Side-chain swaps in a minibinder against a Sphingomonas STAS/SEC14 domain-containing protein

The binder covers a patch of loop and helix on its target, a STAS/SEC14 domain-containing protein from Sphingomonas. A loop contributes an isoleucine and a proline, and the helices present leucines among glutamines and charged side chains. The 86-residue binder meets this surface with its first and third helices.

Target sequence: MHTITTDLATGIIEVDASGFWTIEHVEEFLRDLEREGRRVLATGKRHMLLCNFSKSAIQPQEVIAMLQRAAVTMPLKSRKVALYTDGKLARLQVKRIASVRDDMAVFDDRETALAWMLADAPV

Starting binder sequence: SSNLTKEERELRRQMRGLRAFIRLLFEVLEYLDKGDKRRMRRYIRKAERAKERFREKYKDSEDGRKVFRDMQYLYTLVMEHVEENQ

Structure prediction before any mutation:
Amino acid sequence: MHTITTDLATGIIEVDASGFWTIEHVEEFLRDLEREGRRVLATGKRHMLLCNFSKSAIQPQEVIAMLQRAAVTMPLKSRKVALYTDGKLARLQVKRIASVRDDMAVFDDRETALAWMLADAPV
Amino acid sequence: SSNLTKEERELRRQMRGLRAFIRLLFEVLEYLDKGDKRRMRRYIRKAERAKERFREKYKDSEDGRKVFRDMQYLYTLVMEHVEENQ
């Protein structure tokens, strides 16, 4: 389903998405994400998101739309979002989510995503 | 299956149909990347036929109509990508 790992030293919140998601699961994920973002904020940092979609199923359109909408409407926005997947169709879905913000980007693997995140230049 | 209601078995069949359709879309993308336009177009036609058969078979099912909307969305997403990369 999902796993969230927070590195308070770097402010990076790493998300591993797996399987098929429902709207109810998206709501749970967004609550967990906000909680972790506030933990990073409490240390004086703005968080960044590193999201792994490599093990995610192809999601329903309503899930993608909800994630897309959340990217714009979340109260505590990350400074950067990197999403990655090695799946061709999954990549197209993830690009739909990322299309709504200039500080969101899509990559083929964790290494390139992380390198982009750690660069100090805004996108 | 032995522990499922009729409605649960129907939904499982619909989800198997969706997964089979997704596999056809994977083939379209694979042959697009290989530059094999003849096989790519063949899988596009297979996907179109599978989608239309699904629509007709499940047109009276609320779940079936929802799954069909997902099929149509994914088909459109792939066809837009194909168009951009020809």

All structures and effects described here are computed predictions, and none is measured. Each design applies swaps to the baseline, meaning the best binder so far.

Design 1 makes two swaps in helix 3, Y73F and E80D. Tyr73 rests against the target's Gln61, while Glu80 has no lasting contact with the target. As a result of the pair, predicted affinity is lost, and the starting binder remains the baseline. Phe73 still meets Gln61 and Asp80 stays unengaged, so the contacts do not explain the loss.

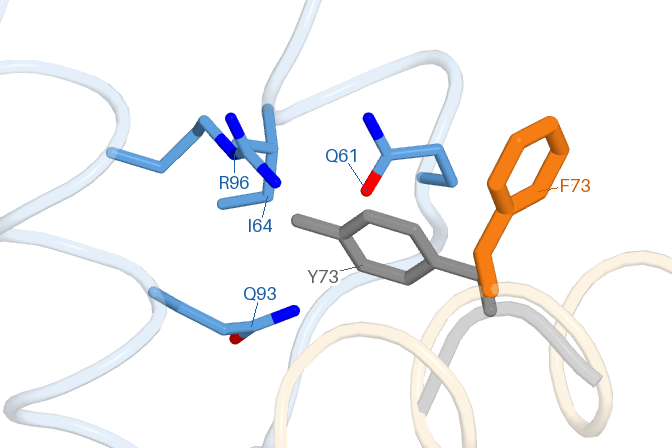
Y73F beside target Gln61, Ile64, Gln93 and Arg96, with the old side chain in gray, the new one in orange and target residues in blue. Throughout, dashed lines are the polar contacts of just the one model drawn; the text counts only contacts that most of the models share.

Design 2 combines L29W and L77I. Leu29, in helix 1, lies against target Lys88 and Leu89, and Leu77, in helix 3, against target Leu92, Gln93 and Arg96. In the model, the swaps appear to leave the binder far worse at binding, and both are dropped. The variant cannot be placed reliably on the target. Tryptophan may be too bulky, or isoleucine may branch too near the backbone to fit as leucine does.

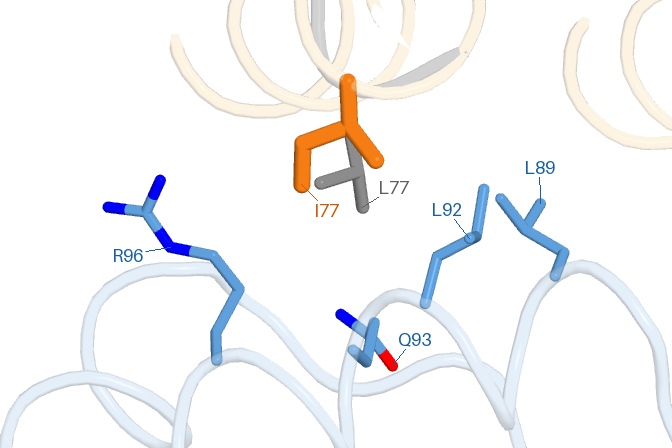
L77I overlaid on the baseline pose, with target Leu89, Leu92, Gln93 and Arg96.

Design 3 carries V78L and H81M, both in helix 3. Val78 grazes target Leu89 and Leu92, and His81 leans on Leu92. Against the baseline, the variant loses heavily on predicted affinity and is set aside. No dependable complex emerges, which suggests that more hydrophobic side chains near these leucines do not help unless their shape also fits.

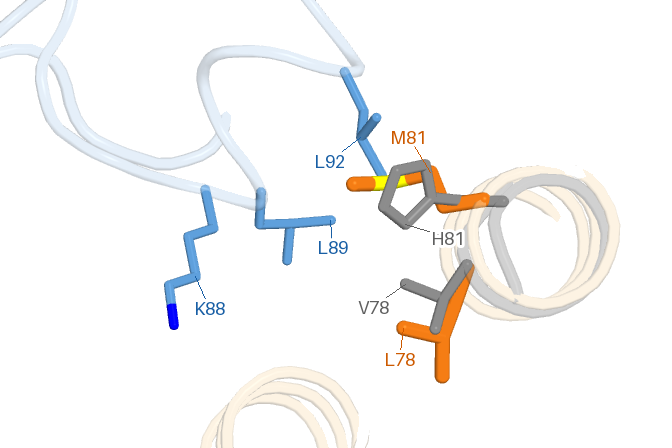
V78L and H81M overlaid on the baseline pose, with target Lys88, Leu89 and Leu92.

Design 4 pairs F26Y with L77R. Phe26, in helix 1, contacts target Leu89, while Leu77 spans target Leu92, Gln93 and Arg96. In the presence of these swaps, modelled binding appears greatly diminished, and the baseline stands. The binder's position becomes uncertain. Burying a hydroxyl beside Leu89 could be costly, as could bringing a positive charge close to Arg96.

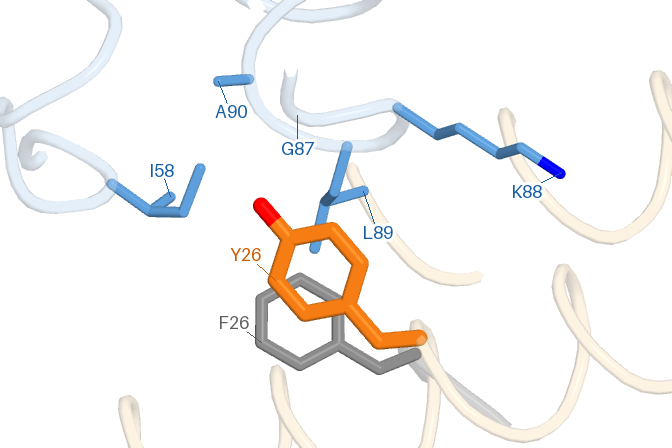
F26Y with target Ile58, Lys88 and Leu89.

Design 5 changes helix 1 through I22F and F26V. Ile22 sits against the target's loop residue Ile58, and Phe26 against target Leu89. With these swaps, computed affinity falls, and neither is kept. Phe22 reaches both Ile58 and Leu89, and the binder's Glu30 now presses on target Lys88, but Val26 only brushes Leu89. Valine may be too short here, with the new ring a poor replacement for the lost packing.

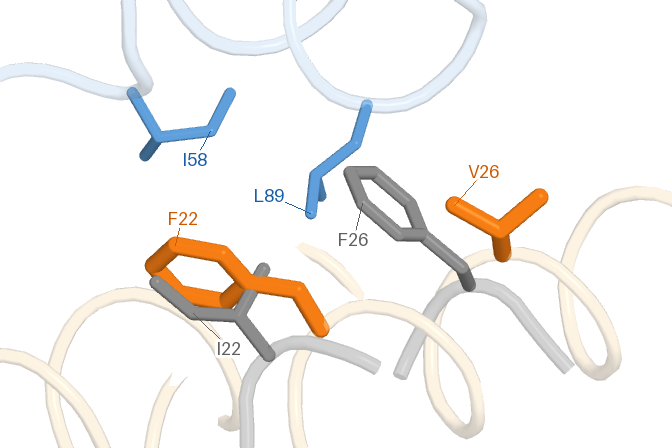
I22F and F26V with target Ile58 and Leu89.

Design 6 introduces D33N and Y73V. Asp33, in helix 1, forms a salt bridge with target Lys88, and Tyr73 lies on target Gln61. In the model, the pair leaves a much poorer binder, so the baseline is unchanged. No bound arrangement is predicted with confidence. Asparagine lacks the charge that complements lysine and valine lacks the reach of a ring, so either could be responsible.

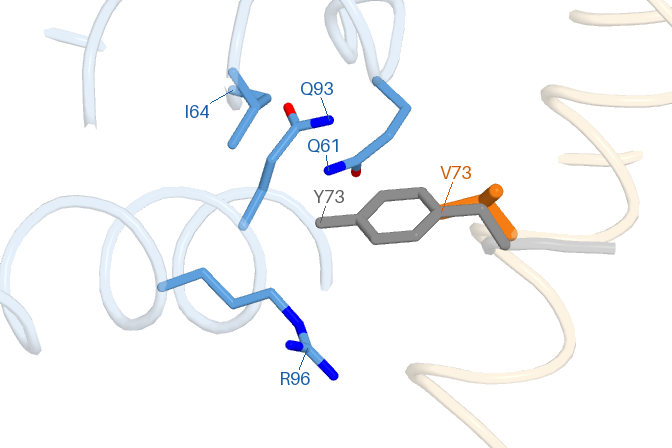
Y73V with target Gln61, Ile64, Gln93 and Arg96.

Design 7 makes L18N and F26I in helix 1. Leu18 has no consistent partner on the target, and Phe26 contacts target Leu89. Against the baseline, this variant wins by a wide margin on predicted affinity and becomes the new baseline. Ile26 keeps the Leu89 contact, Asn18 stays unengaged, and the binder's Glu30 trades its salt bridge with target Lys88 for packing against it. Isoleucine may fit Leu89 more comfortably than a ring while reaching farther than valine, though L18N could also contribute indirectly.

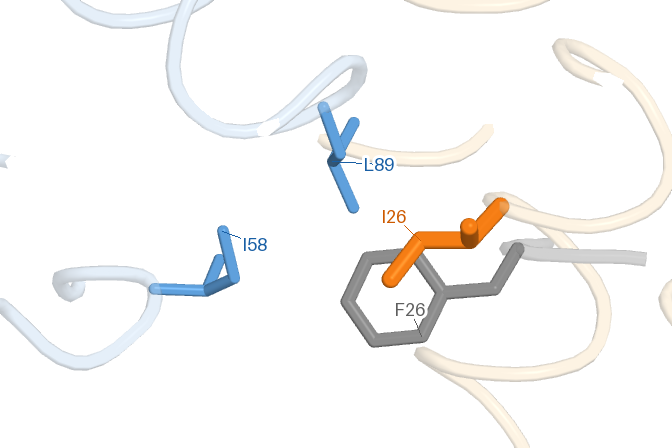
F26I with target Ile58 and Leu89.

Design 8 combines L25W in helix 1 with L74S in helix 3. Leu25 touches target Leu89, and Leu74 touches target Ile58. With both present, predicted binding appears sharply reduced, and they are discarded. The model finds no trustworthy placement. Tryptophan may crowd Leu89, and the small serine may leave a gap beside Ile58.

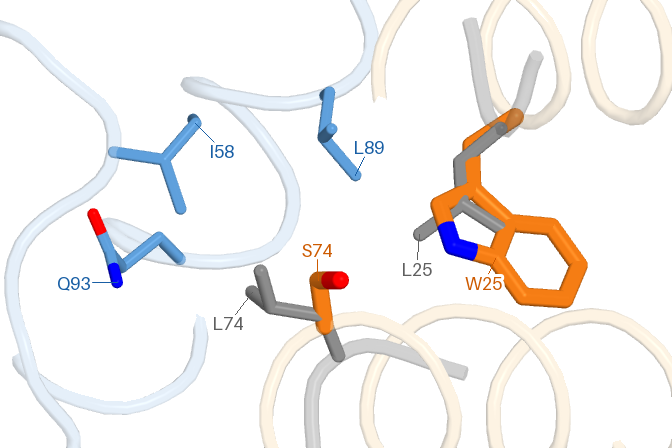
L25W and L74S with target Ile58, Leu89 and Gln93.

Design 9 carries R12P and L74N. Arg12, in helix 1, lies against target Phe20, and Leu74 against target Ile58. As a result of the swaps, predicted affinity is gained, and both join the baseline. Pro12 makes no lasting target contact, while Asn74 forms a hydrogen bond with target Gln93. An amide reaches farther than a serine hydroxyl and may suit this partly polar spot. Proline could also reshape helix 1, so the credit cannot be divided.

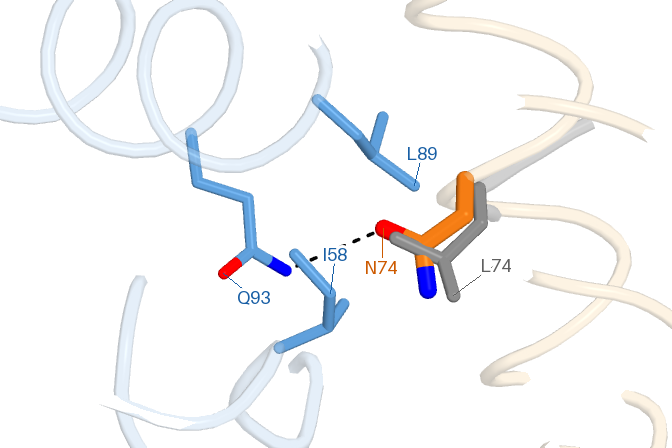
L74N with target Ile58, Leu89 and Gln93.

Design 10 alters helix 3 with R69Y, D70N and L77S. Arg69 skims target Gln61, Asp70 rests on target Pro60 and hydrogen-bonds to the Gln61 backbone, and Leu77 now contacts target Leu92 and Gln93. In the model, the swaps appear to leave the binder worse at binding, and none is retained. Tyr69 lies on Gln61, Asn70 preserves the aspartate's contacts, and Ser77 hydrogen-bonds to target Arg96. The binder's Ile22 and Ile26 gain packing with Leu89, and its Tyr73 with Arg96, but its Asn74 loses the bond to Gln93. Losing that bond and the leucine's packing plausibly outweighs the additions.

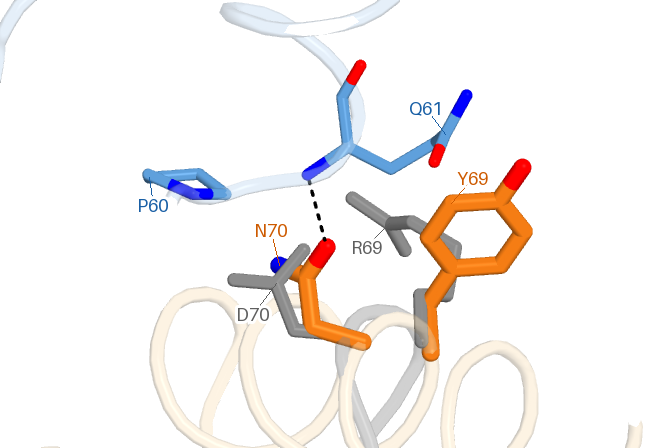
R69Y and D70N with target Pro60 and Gln61.

Design 11 pairs I26Y with L77F. In this baseline Ile26 only grazes target Leu89, and Leu77 meets target Leu92 and Gln93. The variant falls far behind on computed affinity, and the baseline holds. With no reliable complex to inspect, the cause is uncertain, but rings may overfill one or both sites.

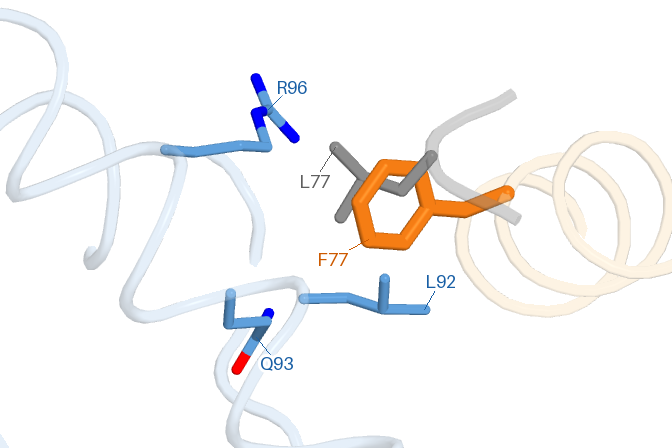
L77F with target Leu92, Gln93 and Arg96.

Design 12 introduces R69N and H81V. Arg69 makes glancing contact with target Gln61, and His81 rests on target Leu92. In their presence, modelled binding appears much weaker, and both are dropped. The binder has no well-defined placement. Valine may fall short of Leu92, and both new residues are relatively poor helix formers.

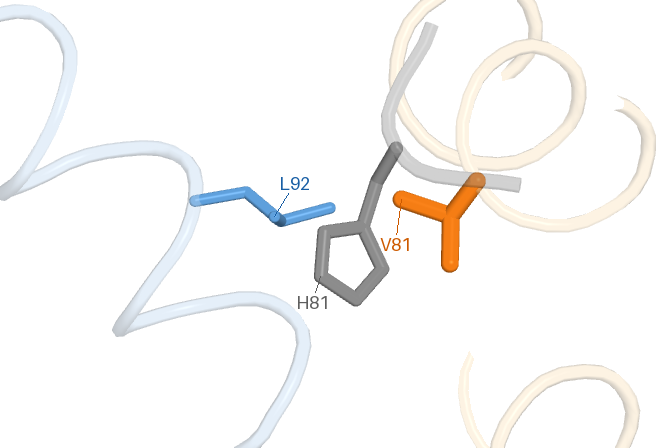
H81V with target Leu92.

Design 13 makes I22V and V78F. Ile22 contacts target Ile58, while Val78 lies just within reach of target Leu89 and Leu92. As a result of the pair, much predicted affinity is lost, and the baseline stays. The bound geometry is unresolved. Trimming a methyl group may loosen the hold on Ile58, and phenylalanine may wedge the surfaces apart.

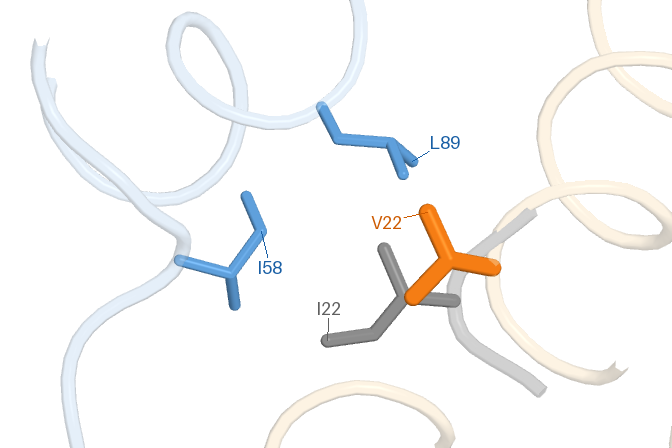
I22V with target Ile58 and Leu89.

Design 14 combines L29Q, E30W and H81S. Leu29 now touches target Lys88, Leu89 and Leu92, with Glu30 also on Lys88 and His81 on Leu92. In the model, these swaps leave the binder far less able to bind, and none goes forward. No convincing complex forms, perhaps because glutamine and serine cover the target's leucines poorly, or because tryptophan replaces an acid beside Lys88 with neutral bulk.

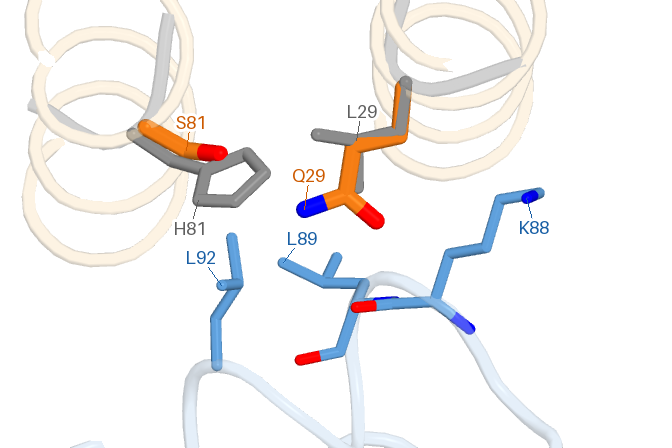
L29Q and H81S overlaid on the baseline pose, with target Lys88, Leu89 and Leu92.

Design 15 carries L29D and H81F. Leu29 and His81 share target Leu92, and Leu29 also covers target Lys88 and Leu89. Against the baseline, the variant loses badly on predicted affinity and is set aside. Its position on the target is unsettled. Although aspartate could in principle pair with Lys88, burying its charge among leucines is probably costly, and phenylalanine may not fit the histidine's space.

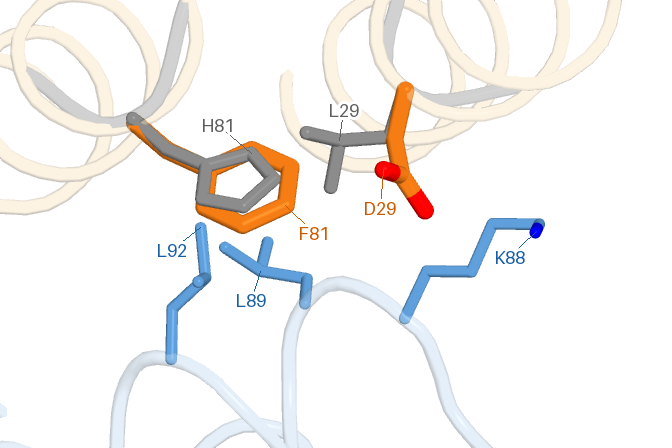
L29D and H81F overlaid on the baseline pose, with target Lys88, Leu89 and Leu92.

Design 16 introduces F21V, R69G and Y73F. Phe21, in helix 1, has no persistent target contact, Arg69 skims target Gln61, and Tyr73 lies against that glutamine. In the presence of these swaps, predicted binding appears enhanced, and all three enter the baseline. Gly69 makes a backbone hydrogen bond to Gln61, Phe73 meets both Gln61 and target Ile64, and Val21 remains unengaged. The binder's Ile22, Ile26 and Asn74 settle against target Leu89 as its Leu25 loses that contact. Removing the long arginine and the tyrosine hydroxyl may let helix 3 sit closer. Y73F is also part of the weaker design 1, so it cannot be credited alone.

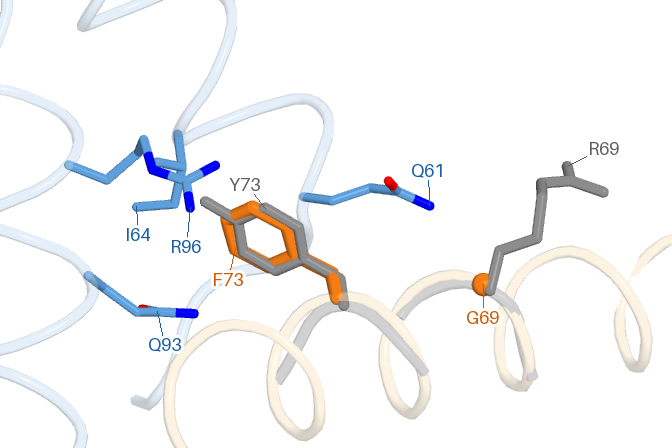
R69G and Y73F with target Gln61, Ile64, Gln93 and Arg96.

Design 16 is the best overall, carrying R12P, L18N, F21V, F26I, R69G, Y73F and L74N. Its interface is modelled with confidence, and it is predicted to bind far better than the starting binder.

Final binder sequence: SSNLTKEERELPRQMRGNRAVIRLLIEVLEYLDKGDKRRMRRYIRKAERAKERFREKYKDSEDGRKVFGDMQFNYTLVMEHVEENQ

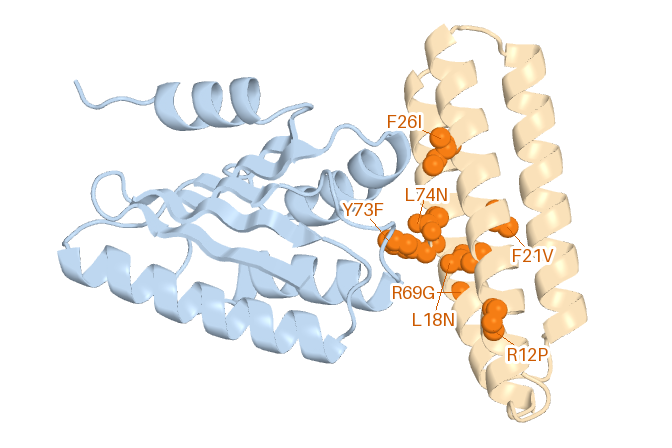
The final complex, with the target in pale blue, the binder in pale orange and side chains that differ from the start as orange spheres.

On this target, the predictions favor a core of medium-sized aliphatic side chains. The binder's Ile22, Ile26 and Leu29 together cover target Ile58, Leu89 and Leu92, and its Leu77 and His81 meet Leu92 from helix 3. Beside that core, the favored binder places Gly69, Asp70 and the ring of Phe73 against target Pro60, Gln61 and Ile64, and offers the amide of Asn74 to target Gln93. Complementary charges complete the interface, with binder Asp33, Lys66 and Glu80 paired to target Lys88, Glu62 and Arg96, respectively.

The predictions disfavor designs that add bulk at binder positions 25, 29 or 78, put tyrosine or valine at 26, make 29 polar, neutralize Asp33, or replace Ile22, Leu77 or His81 with any of the residues tried. Because every swap comes with at least one other, these preferences describe combinations, and the role of each single position remains an inference.